# Side-chain swaps in a nanobody against a DUF3276 protein

The target, a DUF3276 family protein from Bacteroidota: MTDDKGIASIKVAAGKRTYFIDAKKTKEGATYLKLSESKRLDNGEYERHQIMIFEEDINNIVEALRKILPHFKTYKKPETKSKMEQIKEKFSNAYKPWTEEDDLKLTELFCEGKKAKELSEIFQRNVGAINSRIEKLELK

The starting nanobody: QVQLQESGGGLVQPGGSLRLSCAASGSDFDDYDMGWYRQPPGKQREWVATINIAGEPDYADSVKGRFAISRDNAKNTVYLQMNDLKPEDTAVYYCNANTFDSRSWGQGTQVTVSS

Computed backbone of the complex, before any changes:
């Protein structure tokens, strides 16, 4: 582990403590997070602690932290995007009106046998919007 | 790896002042807590002062109010301003660089406070 490659390092100074947040890679190529604390004692000696969190555990650890962080008075919860904003990022045409050109193209592709999932990608609208328009245009 | 070289020691009368310097070379100086330690004659080395990576100093009680530690990251140098020196400040003064994985020491500079 001491021979592992450093990818990124962030240091946080907190008086007698310095925290280190490191991304590292083993010789075998596995990526892990190393969380370290170096604490200076009153006699000038240092107390050191560390833990390692491997890549396969990162999502679970982050989710656990997300659940714990609201108990801290100084924690600012990041603003979340509205559901409409999230849909617009995924589908570039979400909530835009259907044009007559779009309706003609949708009709053509539906009659060619294309399924709702494929049409969702072509028109950049979610499957629900595709199915709703198909019904409105009476193409069933 | 960081390499450290102290300077500025010498003989001074009680009540006098000295400024010690420690020049660092090699690694990223900005990432180290820098410190001064001293070894009085016949005694174990003891902590004097530390300045962390954010520039925040801390001092042993015996020197607080008389000594001031500072760092100049552009010059890779840490300083110890020693005022109102007393005979009990007589020691070899060592510069120290500390990070999580390593601790480096200079060779020391002698400070003698005598009339």
């Amino acid at each position: 582990m001491t021979d592992d490659k450093g990818i990124a390092s962030i240091k946080v100074a907190a008086g007698k403590r310095t925290y280190f947040i490191d991304a590292k890679k083993t010789k075998e190529g596995a990526t892990y997070l190393k969380l370290s604390e170096s604490k200076r004692l009153d006699n000038g000696e240092y107390e050191r602690h560390q833990i390692m969190i491997f890549e396969e555990d990162i999502n679970n650890i982050v989710e656990a932290l997300r659940k714990i962080l609201p108990h801290f008075k100084t924690y600012k919860k990041p603003e979340t995007k509205s559901k409409m904003e999230q849909i617009k990022e995924k589908f570039s045409n979400a909530y835009k009106p259907w044009t007559e050109e779009d309706d003609l193209k949708l009709t053509e592709l539906f009659c060619e046998g294309k399924k709702a999932k494929e049409l969702s990608e072509i028109f950049q609208r979610n499957v629900g919007a595709i199915n709703s328009r198909i019904e409105k245009l009476e193409l069933k | 790896q960081v390499q450290l070289q102290e300077s500025g020691g010498g003989l001074v009368q009680p009540g006098g002042s000295l400024r010690l310097s420690c020049a660092a070379s090699g690694s990223d100086f900005d990432d180290y807590d820098m410190g001064w330690y001293r070894q009085p004659p016949g005694k174990q080395r003891e902590w004097v002062a530390t300045i962390n990576i954010a520039g925040e100093p801390d001092y042993a009680d015996s020197v607080k109010g008389r000594f001031a530690i500072s760092r100049d990251n552009a010059k890779n140098t840490v300083y110890l301003q020693m005022n109102d020196l007393k005979p009990e400040d007589t020691a070899v003064y060592y510069c120290n660089a500390n990070t999580f994985d390593s601790r480096s020491w200079g060779q020391g500079t002698q400070v003698t406070v005598s009339s």

The site lies mostly on target strands, which present basic K11, R40 and R48, aromatic F20 and Y46, and acidic D22 and E45. Residues are numbered sequentially along each chain, without an antibody scheme.

All structures and changes in binding here are predictions, not measurements. Each step is compared with the template, the best design so far.

## Step 1: E56D

The binder's E56, in CDR2, only grazes target G15. Shortening it leaves predicted affinity about the same, and the template stands. D56 finds no lasting partner, but there was little to lose.

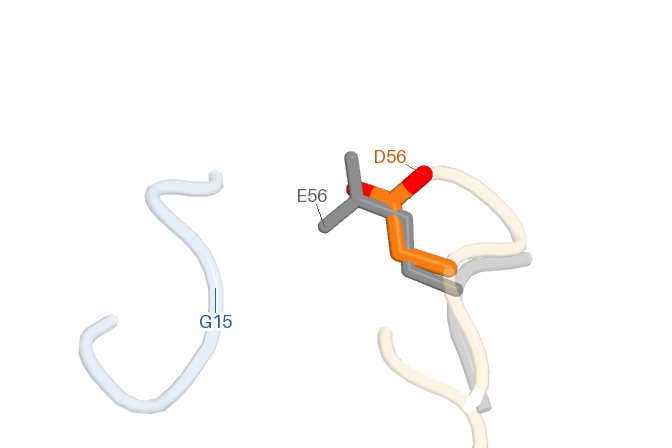
E56D near target G15, with the old side chain gray, the new one orange and target residues blue. Only one of the repeated predictions is pictured each time, with dashes for its possible hydrogen bonds; the discussion ignores those that don't recur across predictions.

## Step 2: D31W

In CDR1, D31 forms a salt bridge with target K11. Tryptophan is expected to enhance affinity and joins the template.

W31 lies across target S9, I10, K11 and F20. Meanwhile, binder D30 takes over the salt bridge and D33 gains a hydrogen bond to target Y46. The broad ring probably buries more surface without sacrificing the charge pair.

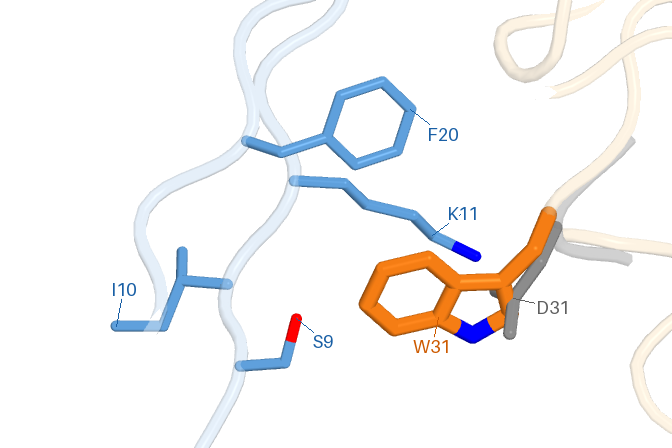
D31W beside target S9, I10, K11 and F20.

## Step 3: N98H

N98, in CDR3, rests against target Y46 and hydrogen-bonds to R48. Histidine makes no appreciable predicted difference and is not kept. It retains Y46 and bonds to target S38 instead of R48, apparently an even trade.

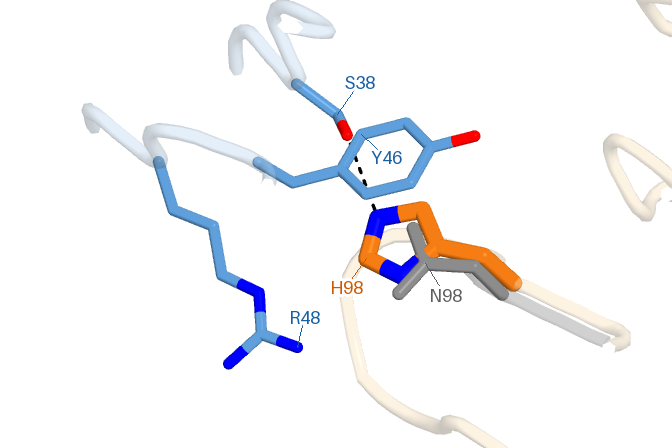
N98H with target S38, Y46 and R48.

## Step 4: D33Q and R103H

CDR1's D33 hydrogen-bonds to target Y46, while CDR3's R103 bonds to the G44 backbone and pairs with E45. The result is a large predicted loss, so the template stays. The complex cannot be modelled reliably, and neither swap can be singled out.

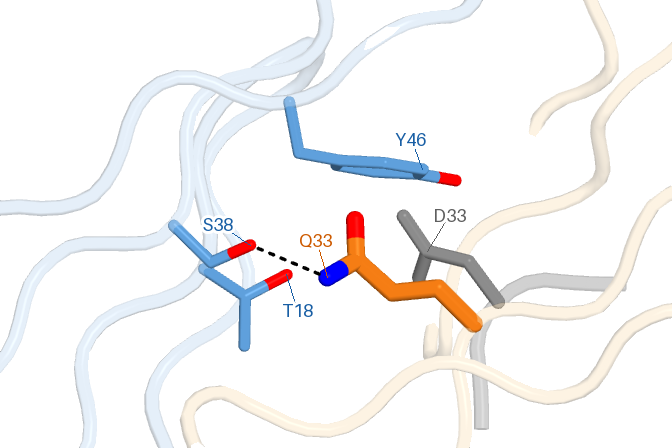
D33Q with target T18, S38 and Y46.

## Step 5: T50E

T50, in CDR2, sits against target R40. Glutamate is expected to reduce affinity and is dropped. An acid beside arginine sounds attractive, but no dependable structure emerges to explain the result.

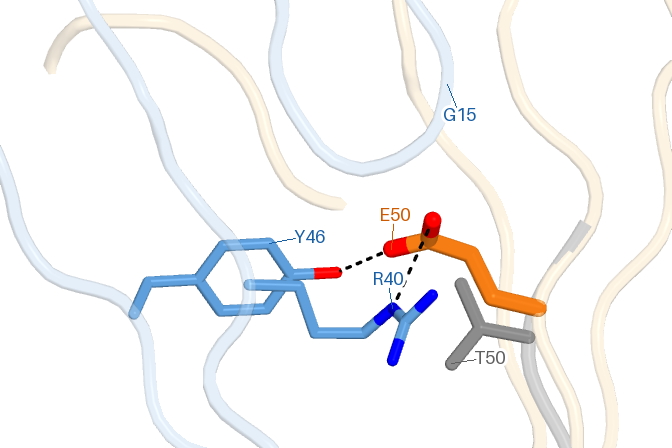
T50E near target G15, R40 and Y46.

## Step 6: F100K

CDR3's F100 touches target F20, S36, E37 and R48 through Q50, and its backbone bonds to R48. With lysine, predicted affinity is higher, and the swap is carried forward.

K100 keeps F20 and the backbone bond while adding a salt bridge to target D22. Binder N98 gains a hydrogen bond to S38, and S102 a backbone bond to R48, though D33 lets go of Y46. These polar links seem to outweigh the ring's wider contact.

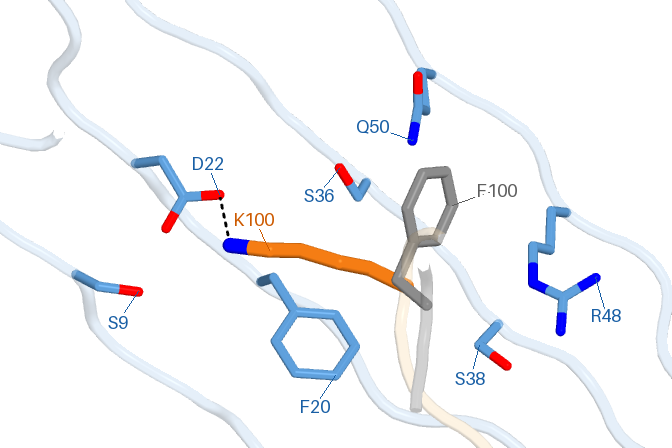
F100K among target F20, D22, S36, R48 and Q50.

## Step 7: D30Y and K100P

Binder D30 holds target K11 by a salt bridge and a backbone bond, and K100 pairs with D22. Predicted affinity falls sharply, and both swaps are discarded.

Y30 and P100 each touch target F20, but both salt bridges vanish and W31 loses S9, I10 and F20. Any of these changes could contribute.

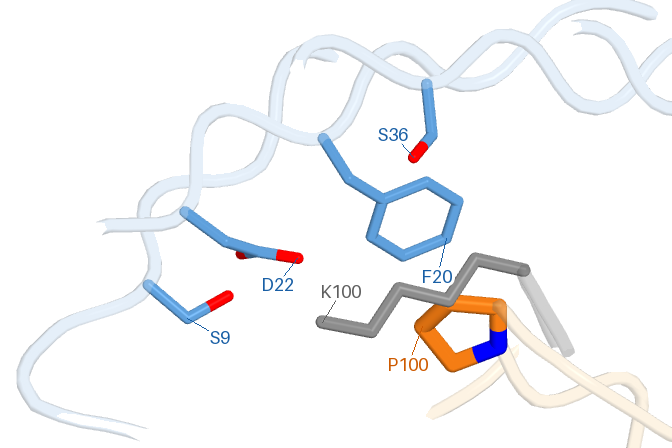
K100P with target S9, F20, D22 and S36.

## Step 8: W31D

This swap returns aspartate to where W31 covers target S9 through K11 and F20. It brings a predicted loss, so W31 stays. D31 reaches only K11, and D30 loses its salt bridge there, suggesting that the acid merely duplicates its neighbor's job.

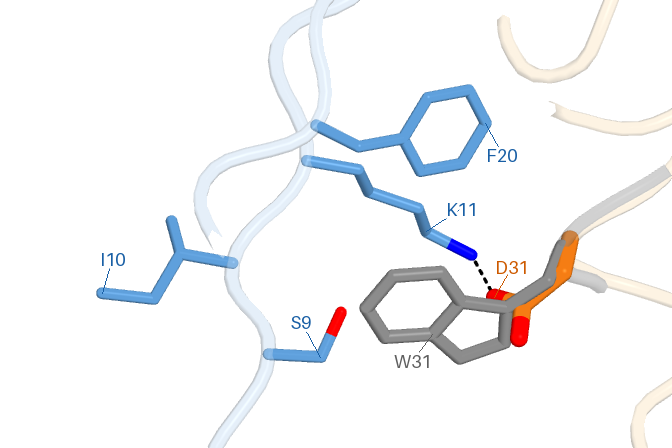
W31D beside target S9, I10, K11 and F20.

## Step 9: T50M and E56D

In CDR2, T50 contacts target R40 and E56 brushes G15. Predicted affinity is lower, and the pair is set aside.

M50 still meets R40, D56 has no stable contact, and binder D33 bonds to target T18. Since E56D alone was neutral on an earlier template, the longer methionine is the likelier cause.

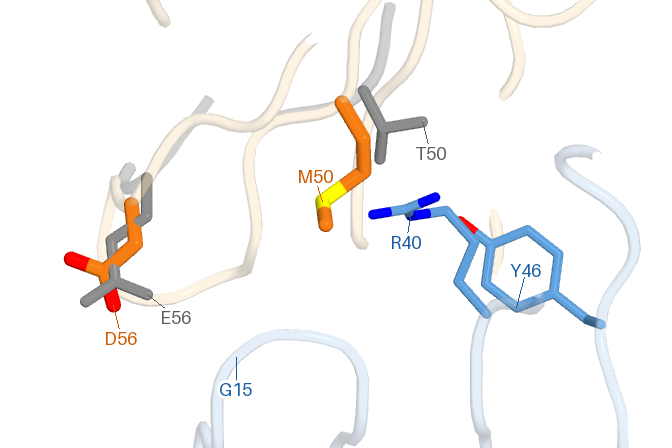
T50M and E56D near target G15, R40 and Y46.

## Step 10: N98T

Binder N98 now bonds to target S38 and R48 and leans on Y46. Predicted affinity holds roughly level with threonine, leaving the template unchanged.

T98 keeps only Y46, and the backbone bonds from binder T99 and S102 to R48 disappear. A restored bond from D33 to target Y46 may partly compensate.

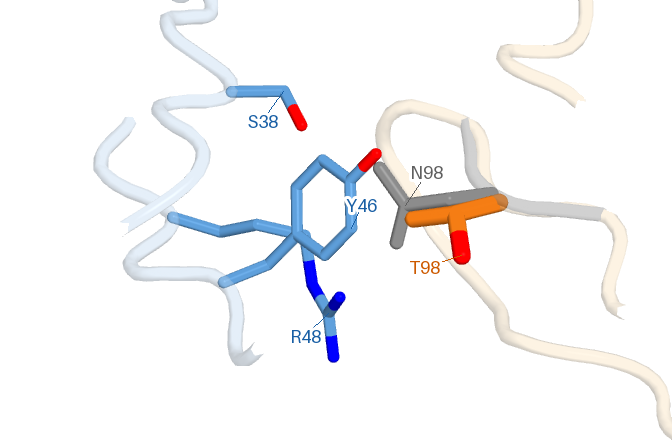
N98T with target S38, Y46 and R48.

## Step 11: N52K

CDR2's N52 hydrogen-bonds to the backbone of target G15. Lysine is expected to reduce affinity greatly and is rejected. With no trustworthy model of the complex, one can only guess that a long cation fits poorly near target K16 and R40.

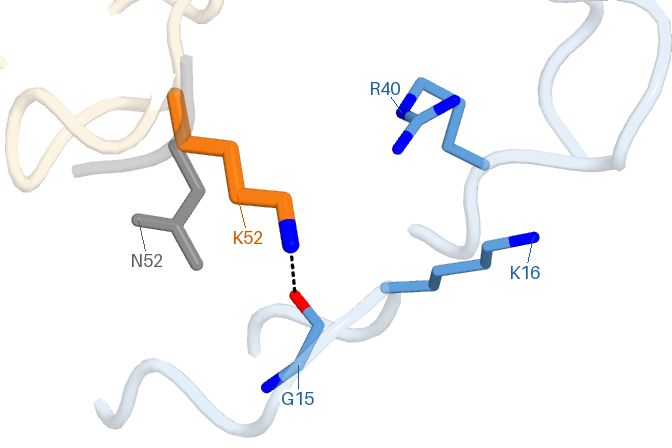
N52K near target G15, K16 and R40.

## Step 12: R103Q

Binder R103 engages target G44, E45 and Y46, but lies close to the similarly charged R48. Glutamine is predicted to bind about equally well and is not adopted.

Q103 retains only Y46, while binder D33 bonds to T18. Relief from repulsion may offset the lost salt bridge and hydrogen bond.

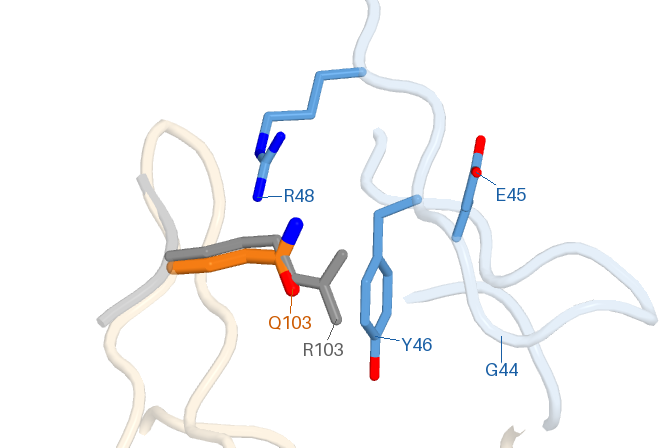
R103Q with target G44, E45, Y46 and R48.

## Step 13: T50Y

Tyrosine replaces the binder threonine that lies against target R40. The outcome is a predicted loss, and T50 remains.

Y50 keeps R40 and adds a bond to the G15 backbone, and binder D33 bonds to T18, so the contacts do not explain the drop. Glutamate, methionine and tyrosine are all larger than threonine, which hints at limited room.

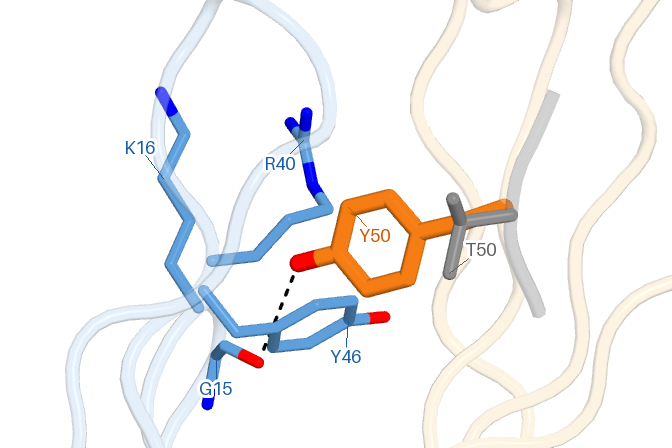
T50Y near target G15, K16, R40 and Y46.

## Step 14: I53M

I53, in CDR2, nestles against target K11, A13 and T18. Methionine lowers predicted affinity and is not retained.

M53 touches T18 and F20 but leaves K11 and A13, and binder D30 loses its salt bridge. Branched isoleucine probably fits this patch more snugly.

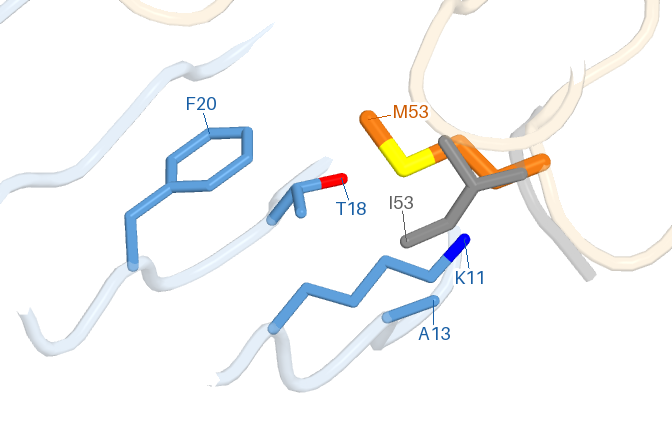
I53M among target K11, A13, T18 and F20.

## Step 15: W31D and N98H

Binder W31 spans target S9 through K11 and F20, while N98 meets S38, Y46 and R48. Together the swaps are expected to reduce affinity, so the template holds.

H98 preserves those partners, but D31 offers only a salt bridge to K11, and binder D30 and S102 lose their bonds. The single swaps point to the missing tryptophan as the main cost.

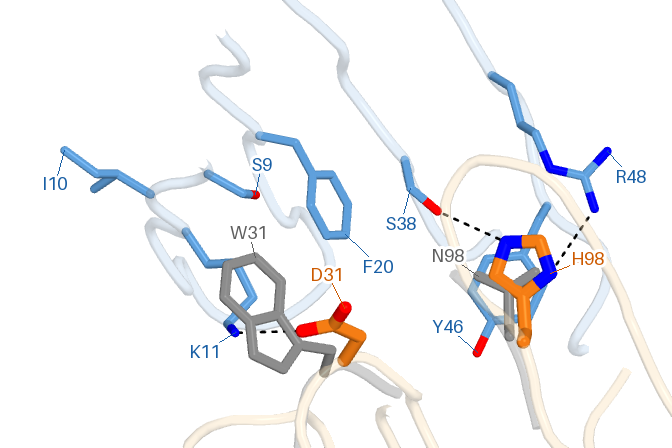
W31D and N98H with target K11, F20, S38, Y46 and R48.

## Step 16: D33E and D101E

In the template, D33 only skims target T18 and Y46, and CDR3's D101 hardly reaches R48. Lengthening both acids gives a predicted gain, and both are carried forward.

E33 forms a salt bridge with target R40 and both touches and hydrogen-bonds to Y46. E101 stays marginal near K24, K34 and R48, while binder K100 gains a bond to S9. E33's extra reach is a plausible explanation, though neither swap is tested alone.

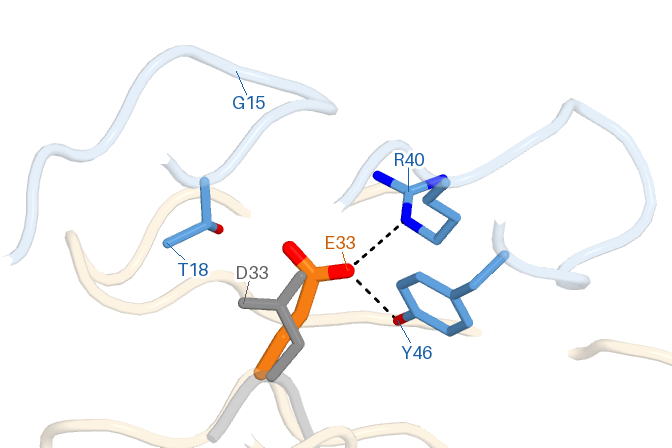
D33E with target T18, R40 and Y46.

## Step 17: W31Q

Glutamine replaces the binder ring covering target S9 through K11 and F20. Predicted affinity is far lower, and tryptophan stays.

Q31 touches only K11. Binder D30 loses its backbone bond to K11, and K100 its bonds to S9 and R48, so W31 may help seat both CDR1 and CDR3.

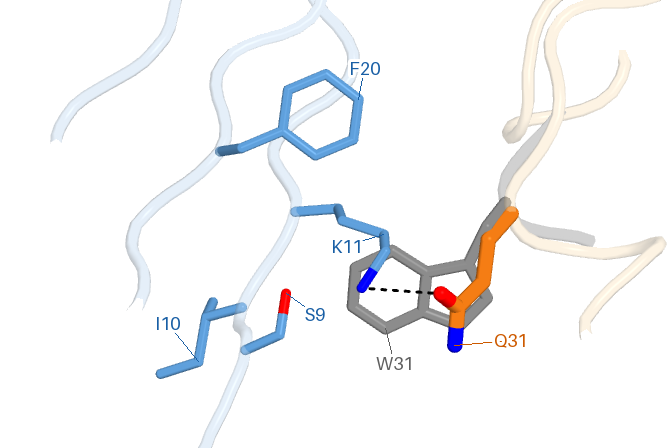
W31Q beside target S9, I10, K11 and F20.

## Step 18: E56Y and K100F

Binder E56 sits at the fringe by target G15, while K100 engages S9, F20, D22 and R48. The pair produces a large predicted loss and is dropped.

Y56 finds no consistent partner. F100 recovers its original contacts, but the links to S9 and D22 go, as do N98's bond to S38 and S102's to R48. This largely mirrors step 6, although Y56 may share the cost.

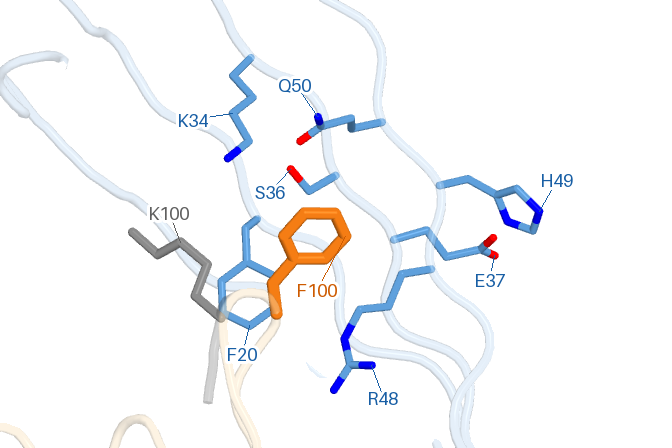
K100F among target F20, S36, E37, R48, H49 and Q50.

## The final design

The best design carries D31W, D33E, F100K and D101E: QVQLQESGGGLVQPGGSLRLSCAASGSDFDWYEMGWYRQPPGKQREWVATINIAGEPDYADSVKGRFAISRDNAKNTVYLQMNDLKPEDTAVYYCNANTKESRSWGQGTQVTVSS

Its predicted affinity is far higher than the starting nanobody's, with moderate confidence in the modelled interface.

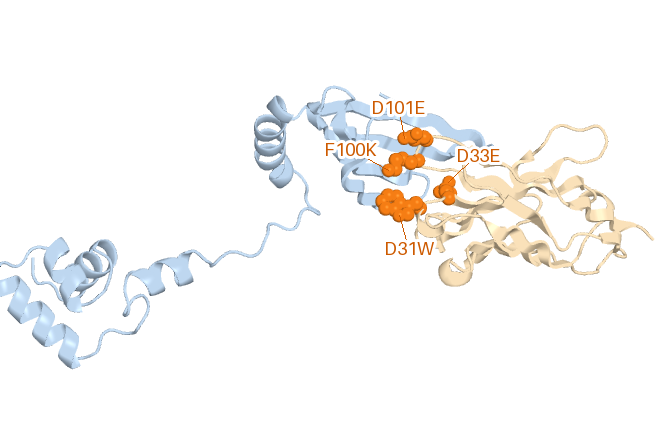
The final complex, with the target pale blue, the binder pale orange and changed side chains as orange spheres.

## What this target wants

The predictions favor a broad aromatic at binder position 31, covering target S9 through K11 and F20. Around it, they favor matched charges: D30 with target K11, K100 with D22, and E33 and D58 with R40. E33 also engages Y46, though its benefit is seen only alongside E101.

In CDR2, they favor small T50 against target R40, N52 at the G15 backbone and branched I53 over A13. The CDR3 backbone holds target R48, while framework Y37 and W47 meet G44 throughout the start and final models. Positions 98 and 103 tolerate some polar alternatives, and position 56 accepts a shorter acid.

The swaps to avoid, on these predictions, are smaller polar residues at 31, larger ones at 50, lysine at 52, methionine at 53 and removal of the positive charge at 100.